# Designing a minibinder for a carboxypeptidase-like regulatory domain

The target is a carboxypeptidase-like regulatory domain-containing protein from Paraburkholderia unamae, possibly just one domain of it. The site consists mostly of loops, bordered by a short helical stretch and a few strand residues.

Target sequence: MSRTTRFYRSVTAASLFVLAASMHVASAQTTAGLPAVQGQNHVEYVTGGIGHDQALALRDAGHTWPLSLGFFGPQGDYLANVHVEITAANAQKLLQAESTGPYMLVKLQPGAYHVTARYEGNTQQKDITIPQGKNEAVSFRF

Starting binder, 81 residues in three helices: DEIVLTEEELKRLFRAIVRVLLRANINPSEEDIEILEKLYDIVDRILRESAERYSEENVARLRYYRNTMKREIERLKRILQ

All structures and outcomes here come from computation, with no affinity actually measured.

At the start, the binder's first and third helices form the interface. Its Val18, Leu21, Leu22, Tyr64 and Tyr65 surround target Ile50, while its Asn25, Glu72 and Arg75 meet target His52. Each candidate is made from, and compared with, the best design so far, called the parent.

## Candidate 1: Arg15 to Tyr

Binder Arg15, on the first helix, lies against target Asn81, hydrogen-bonds to it and forms a salt bridge with target Glu98. With tyrosine here, predicted affinity falls. No reliable binding arrangement emerges, plausibly because a neutral ring cannot replace the charge pairing. The parent stays.

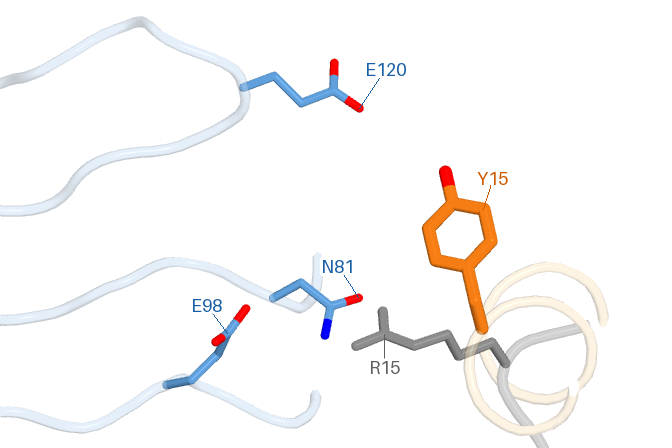
Arg15 to Tyr near target Asn81, Glu98 and Glu120, with the old side chain gray, the new one orange and target residues blue. Only one of the repeated predictions is pictured each time, with dashes for its possible hydrogen bonds; the text follows the consensus of the predictions, so the two can differ.

## Candidate 2: Tyr65 to Asp

On the third helix, binder Tyr65 rests against target Ile50. The calculation strongly disfavors aspartate, and cannot place the binder with confidence. A short, charged side chain is probably a poor cover for a hydrophobic isoleucine. Tyr65 is kept.

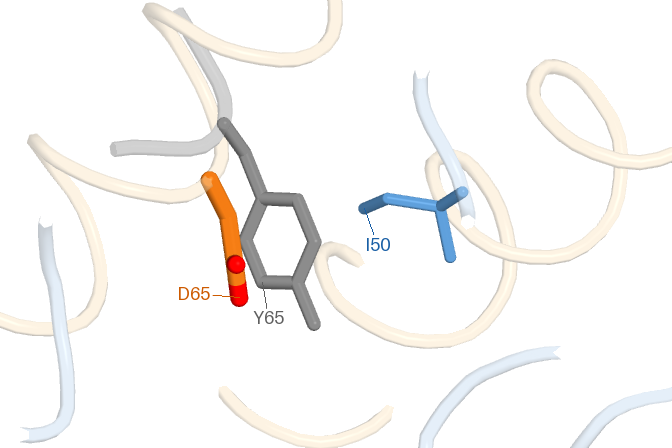
Tyr65 to Asp beside target Ile50, with the variant overlaid on the parent's pose.

## Candidate 3: Leu22 to Tyr and Arg75 to Asn

Binder Leu22, on the first helix, touches target Ile50, Tyr78, Leu79 and Ala80. Binder Arg75, on the third, leans on target His52.

Computed binding is about unchanged, so the parent stays. The binder nevertheless sits differently: Tyr22 meets target Asp77 and Tyr78, and Asn75 has no lasting contact. The mutations could each be neutral, or could offset one another.

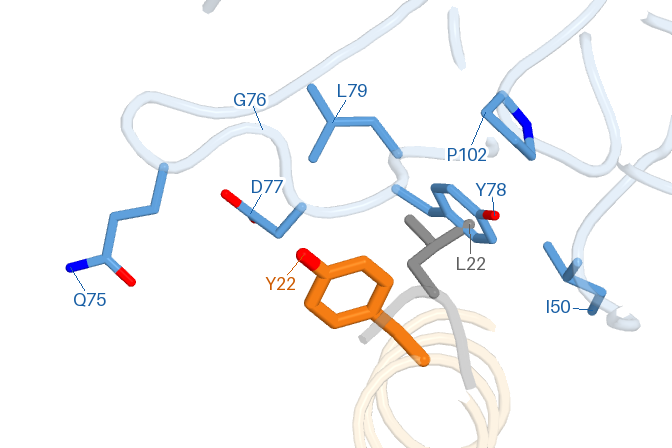
Leu22 to Tyr among target residues including Ile50, Asp77 and Tyr78.

## Candidate 4: Arg75 to Asn

Here binder Arg75, the neighbor of target His52, changes alone. Predicted affinity falls sharply, and the binder's placement becomes uncertain. Asparagine may be too short to reach the histidine. The mutation is dropped, but the comparison suggests that Tyr22 compensated for it in candidate 3.

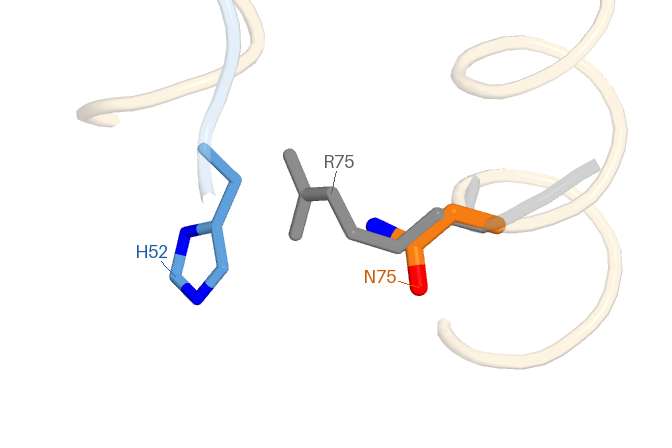
Arg75 to Asn near target His52, with the variant overlaid on the parent's pose.

## Candidate 5: Glu57 to Asp

Binder Glu57, on the third helix, makes no consistent contact with the target. Aspartate keeps its charge and is one carbon shorter. By the model, this candidate is much less likely to bind, and it is set aside. No dependable pose is found, which the contacts do not explain. Aspartate's weaker preference for helices is one possible cause.

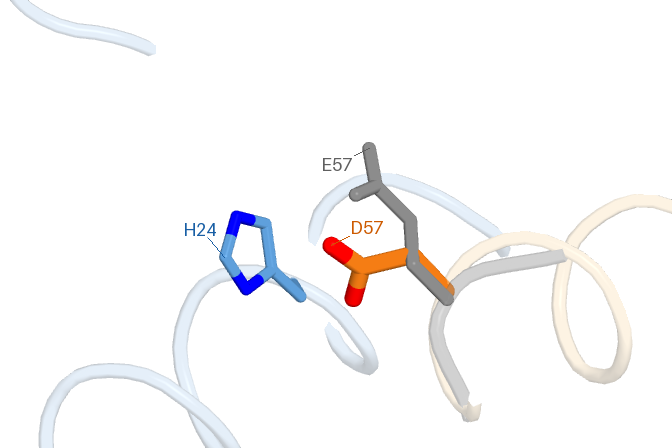
Glu57 to Asp, shown with target His24.

## Candidate 6: Leu22 to Phe

Binder Leu22 again starts against target Ile50, Tyr78, Leu79 and Ala80. With phenylalanine, computed binding goes up greatly, and this candidate becomes the parent.

The binder adopts a different pose, with Phe22 against target Gly76, Asp77 and Tyr78. A broad, flat ring probably suits this loop, where glycine leaves the backbone accessible. Tyrosine reached much the same patch in candidate 3.

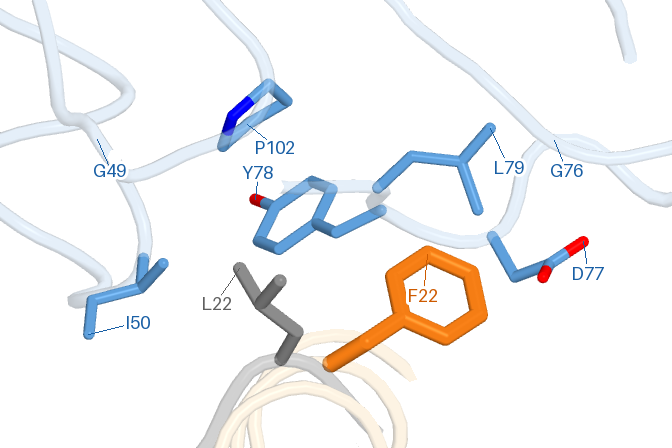
Leu22 to Phe among target residues including Gly76, Asp77 and Tyr78.

## Candidate 7: Tyr64 to Thr and Tyr65 to Val

In the new parent, binder Tyr64 contacts target Ile50, Gln54 and Thr100, and hydrogen-bonds to Gln54 and the Gly49 backbone. Binder Tyr65 touches Ile50 and hydrogen-bonds to the Thr100 backbone.

The predicted effect is strongly negative. The pose shifts, Thr64 has no persistent partner, and Val65 only grazes Ile50. These small side chains seem to lack the necessary reach, though their shares of the loss cannot be separated. Both tyrosines remain.

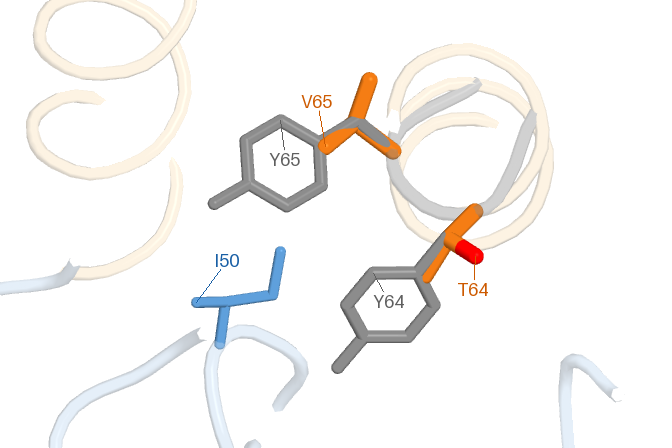
Tyr64 to Thr and Tyr65 to Val near target Ile50, with the parent overlaid on the new pose.

## Candidate 8: Phe22 to Met

Binder Phe22 lies along target Gly76, Asp77 and Tyr78. Methionine brings a large fall in predicted affinity. The binder takes another pose, in which Met22 touches only Tyr78. Since leucine also fares worse than phenylalanine, ring shape appears to matter beyond hydrophobicity. Phe22 stays.

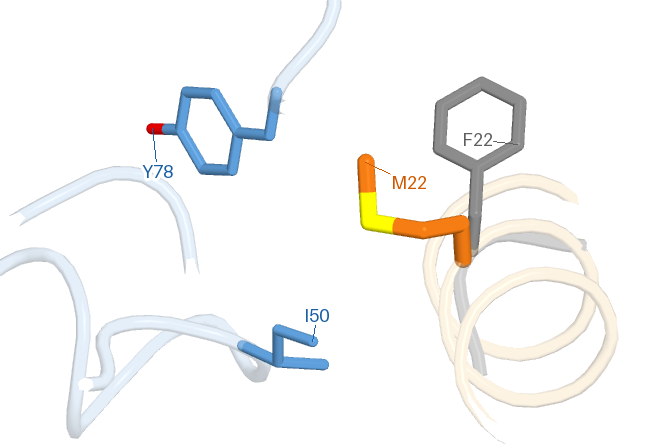
Phe22 to Met near target Ile50 and Tyr78, with the parent overlaid on the new pose.

## Candidate 9: Val18 to Pro and Phe22 to Leu

Binder Val18, on the first helix, contacts target Ile50 and Tyr78. One turn along, binder Phe22 covers the target loop from Gly76 to Tyr78.

This pair is heavily disfavored by the calculation, which settles on no trustworthy pose. Restoring leucine undoes candidate 6, and that alone could account for a large loss. Proline, lacking a backbone hydrogen-bond donor, may also disturb the helix. Neither mutation is kept.

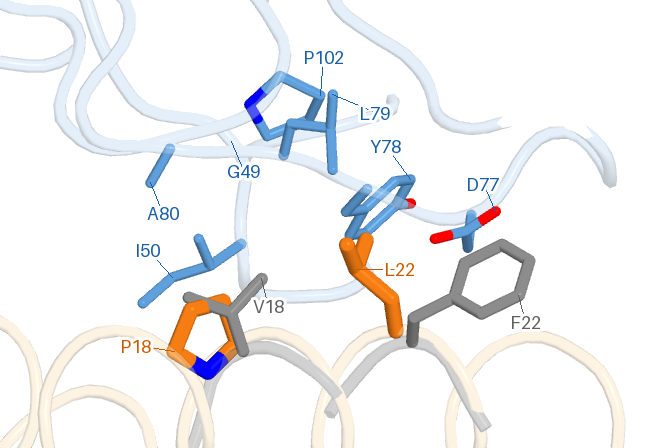
Val18 to Pro and Phe22 to Leu near target Ile50, Asp77 and Tyr78, with the variant overlaid on the parent's pose.

## Candidate 10: Val18 to Met and Thr68 to Met

Binder Val18 touches target Ile50 and Tyr78, and binder Thr68 reaches Ile50 from the third helix. Computed binding goes down steeply, leaving the complex poorly defined. Two longer side chains may crowd Ile50, although either could be responsible alone. The parent is unchanged.

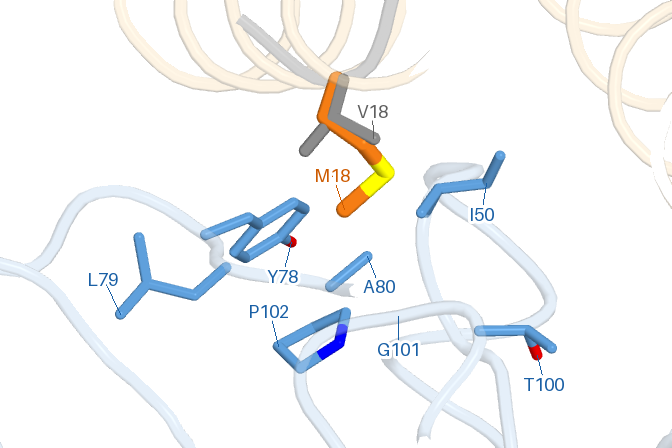
Val18 to Met near target Ile50 and Tyr78, with the variant overlaid on the parent's pose.

## Candidate 11: Val18 to Ile and Asp41 to Glu

Binder Val18 sits against target Ile50 and Tyr78, whereas Asp41, on the second helix, has no regular target contact. Predicted affinity rises, and both mutations pass into the new parent.

Ile18 keeps the same partners, and Glu41 still has none. Elsewhere, binder Arg61 trades its contact with target Thr100 for a salt bridge to Glu98, and binder Tyr65 loses its hydrogen bond to the Thr100 backbone. Isoleucine's extra carbon may improve the fit, but neither mutation is tested alone.

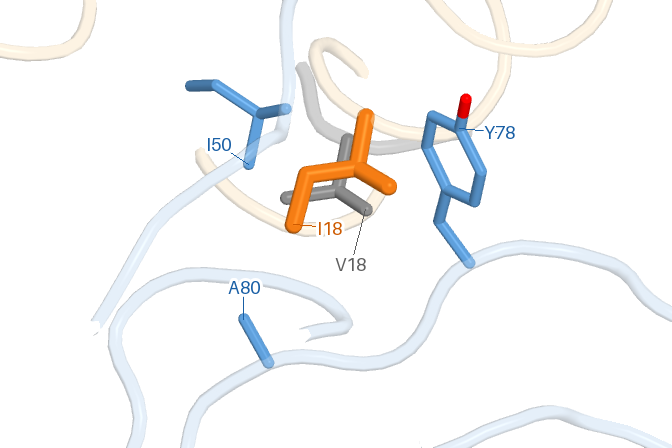
Val18 to Ile beside target Ile50, Tyr78 and Ala80.

## Candidate 12: Glu7 to Lys and Glu72 to Asp

Binder Glu7, on the first helix, has no steady partner on the target. Binder Glu72, on the third, touches target Gly51 and His52 and hydrogen-bonds to the His52 backbone.

The model rates this candidate far less likely to bind, so the parent stands. Asp72 retains the hydrogen bond but loses the packing, and Lys7 makes no lasting contact. The shorter side chain at 72, the charge reversal at 7, or both could be the cause.

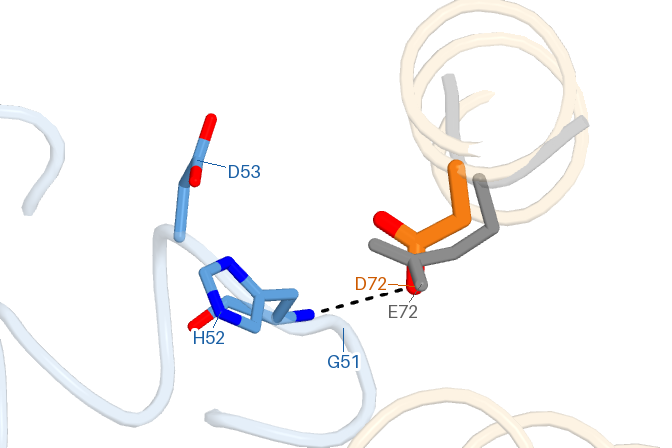
Glu72 to Asp beside target Gly51, His52 and Asp53.

## Candidate 13: Ile26 to Arg and Glu72 to Asp

Binder Ile26, on the first helix, touched target Tyr78 at the start but has no stable contact in this parent. Binder Glu72 still meets target Gly51 and His52, hydrogen-bonding to the latter's backbone.

The predicted effect is positive, and this candidate becomes the parent. The pose shifts, with Asp72 touching Gly51 and keeping the backbone bond. Binder Arg75 gains a hydrogen bond to target His52, while binder Asn25 loses one to target Tyr78. Arg26 has no steady target contact.

The adjusted fit around His52 may explain the gain. Since Asp72 also appears in candidate 12, with the opposite outcome, the credit belongs to the pair.

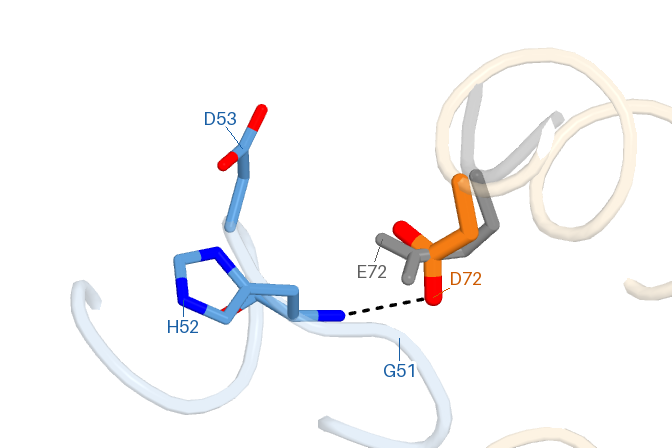
Glu72 to Asp with target Gly51, His52 and Asp53.

## Candidate 14: Arg75 to His

Binder Arg75 now both rests on target His52 and hydrogen-bonds to it. With histidine, computed binding goes down. The pose shifts, and His75 keeps the contact but not the hydrogen bond. As with asparagine, shorter reach is a likely reason. Arg75 is retained.

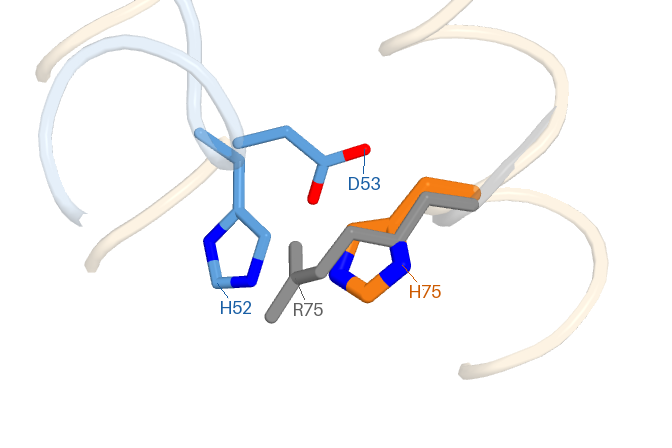
Arg75 to His near target His52 and Asp53.

## Candidate 15: Tyr65 to Lys

Binder Tyr65 continues to lie against target Ile50. Lysine is strongly disfavored by the calculation, and no convincing pose results. Both charges have now fared poorly here, suggesting that Ile50 prefers a broad, uncharged neighbor. The parent stays.

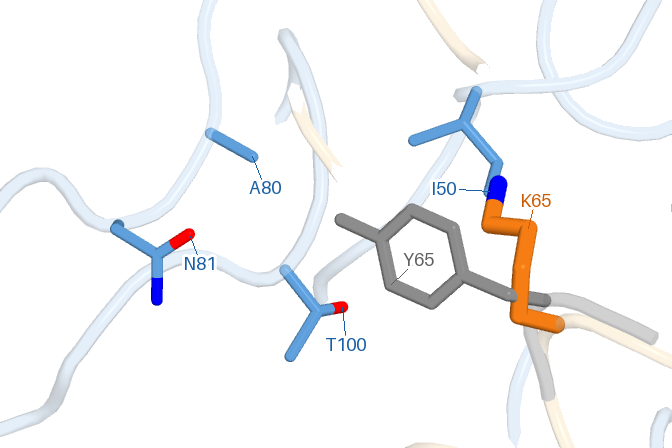
Tyr65 to Lys near target Ile50, Ala80, Asn81 and Thr100, with the variant overlaid on the parent's pose.

## Candidate 16: Ile18 to Met and Asn25 to Met

Binder Ile18 contacts target Ile50 and Tyr78, while Asn25, on the same helix, just brushes target Gly51 and His52. Predicted affinity drops sharply, and the binder's position is unresolved. Methionine at 18 has now appeared in two disfavored pairs, hinting that a compact, branched residue fits better, though it is never isolated. Neither mutation is kept.

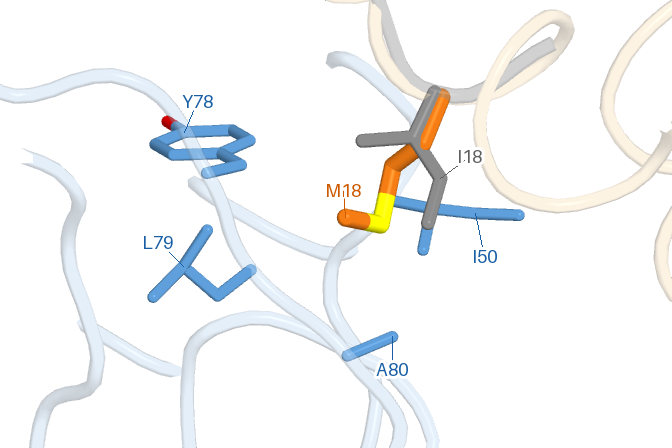
Ile18 to Met near target Ile50 and Tyr78, with the variant overlaid on the parent's pose.

## The resulting design

Candidate 13 is the best overall, with a confidently modelled interface and far better predicted binding than the start. It carries Val18 to Ile, Leu22 to Phe, Ile26 to Arg, Asp41 to Glu and Glu72 to Asp.

Final sequence: DEIVLTEEELKRLFRAIIRVLFRANRNPSEEDIEILEKLYEIVDRILRESAERYSEENVARLRYYRNTMKRDIERLKRILQ

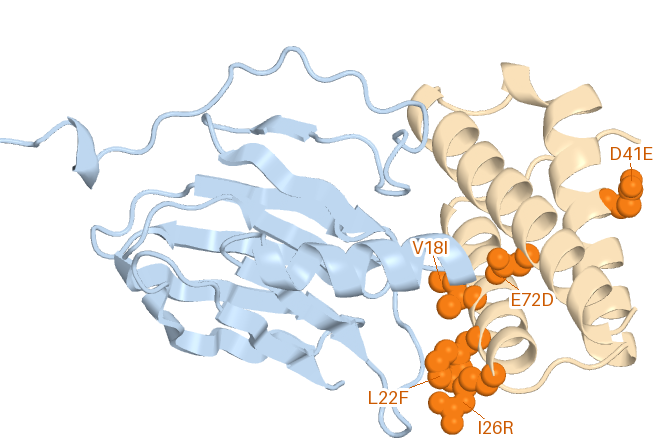
The final complex, with the target pale blue, the binder pale orange and side chains that differ from the start as orange spheres.

## What this target wants from a binder

The predictions favor a largely hydrophobic enclosure around target Ile50, built from binder Ile18, Leu21, Tyr64, Tyr65 and Thr68. Tyr64 adds hydrogen bonds to target Gln54 and the Gly49 backbone. The clearest single gain comes from an aromatic ring, phenylalanine, at binder position 22, against target Gly76, Asp77 and Tyr78.

Around this core, the favored design has charged side chains. Binder Asp72 hydrogen-bonds to the backbone of target His52, and the long Arg75 also bonds to that residue. Binder Arg15 and Arg71 form salt bridges with target Glu120 and Asp53, respectively.

The calculations argue against charge at binder position 65, leucine or methionine at 22, shorter side chains at 75, tyrosine at 15 and aspartate at 57. Shrinking both tyrosines is also disfavored, as is proline or methionine at 18, though that evidence comes only from paired mutations.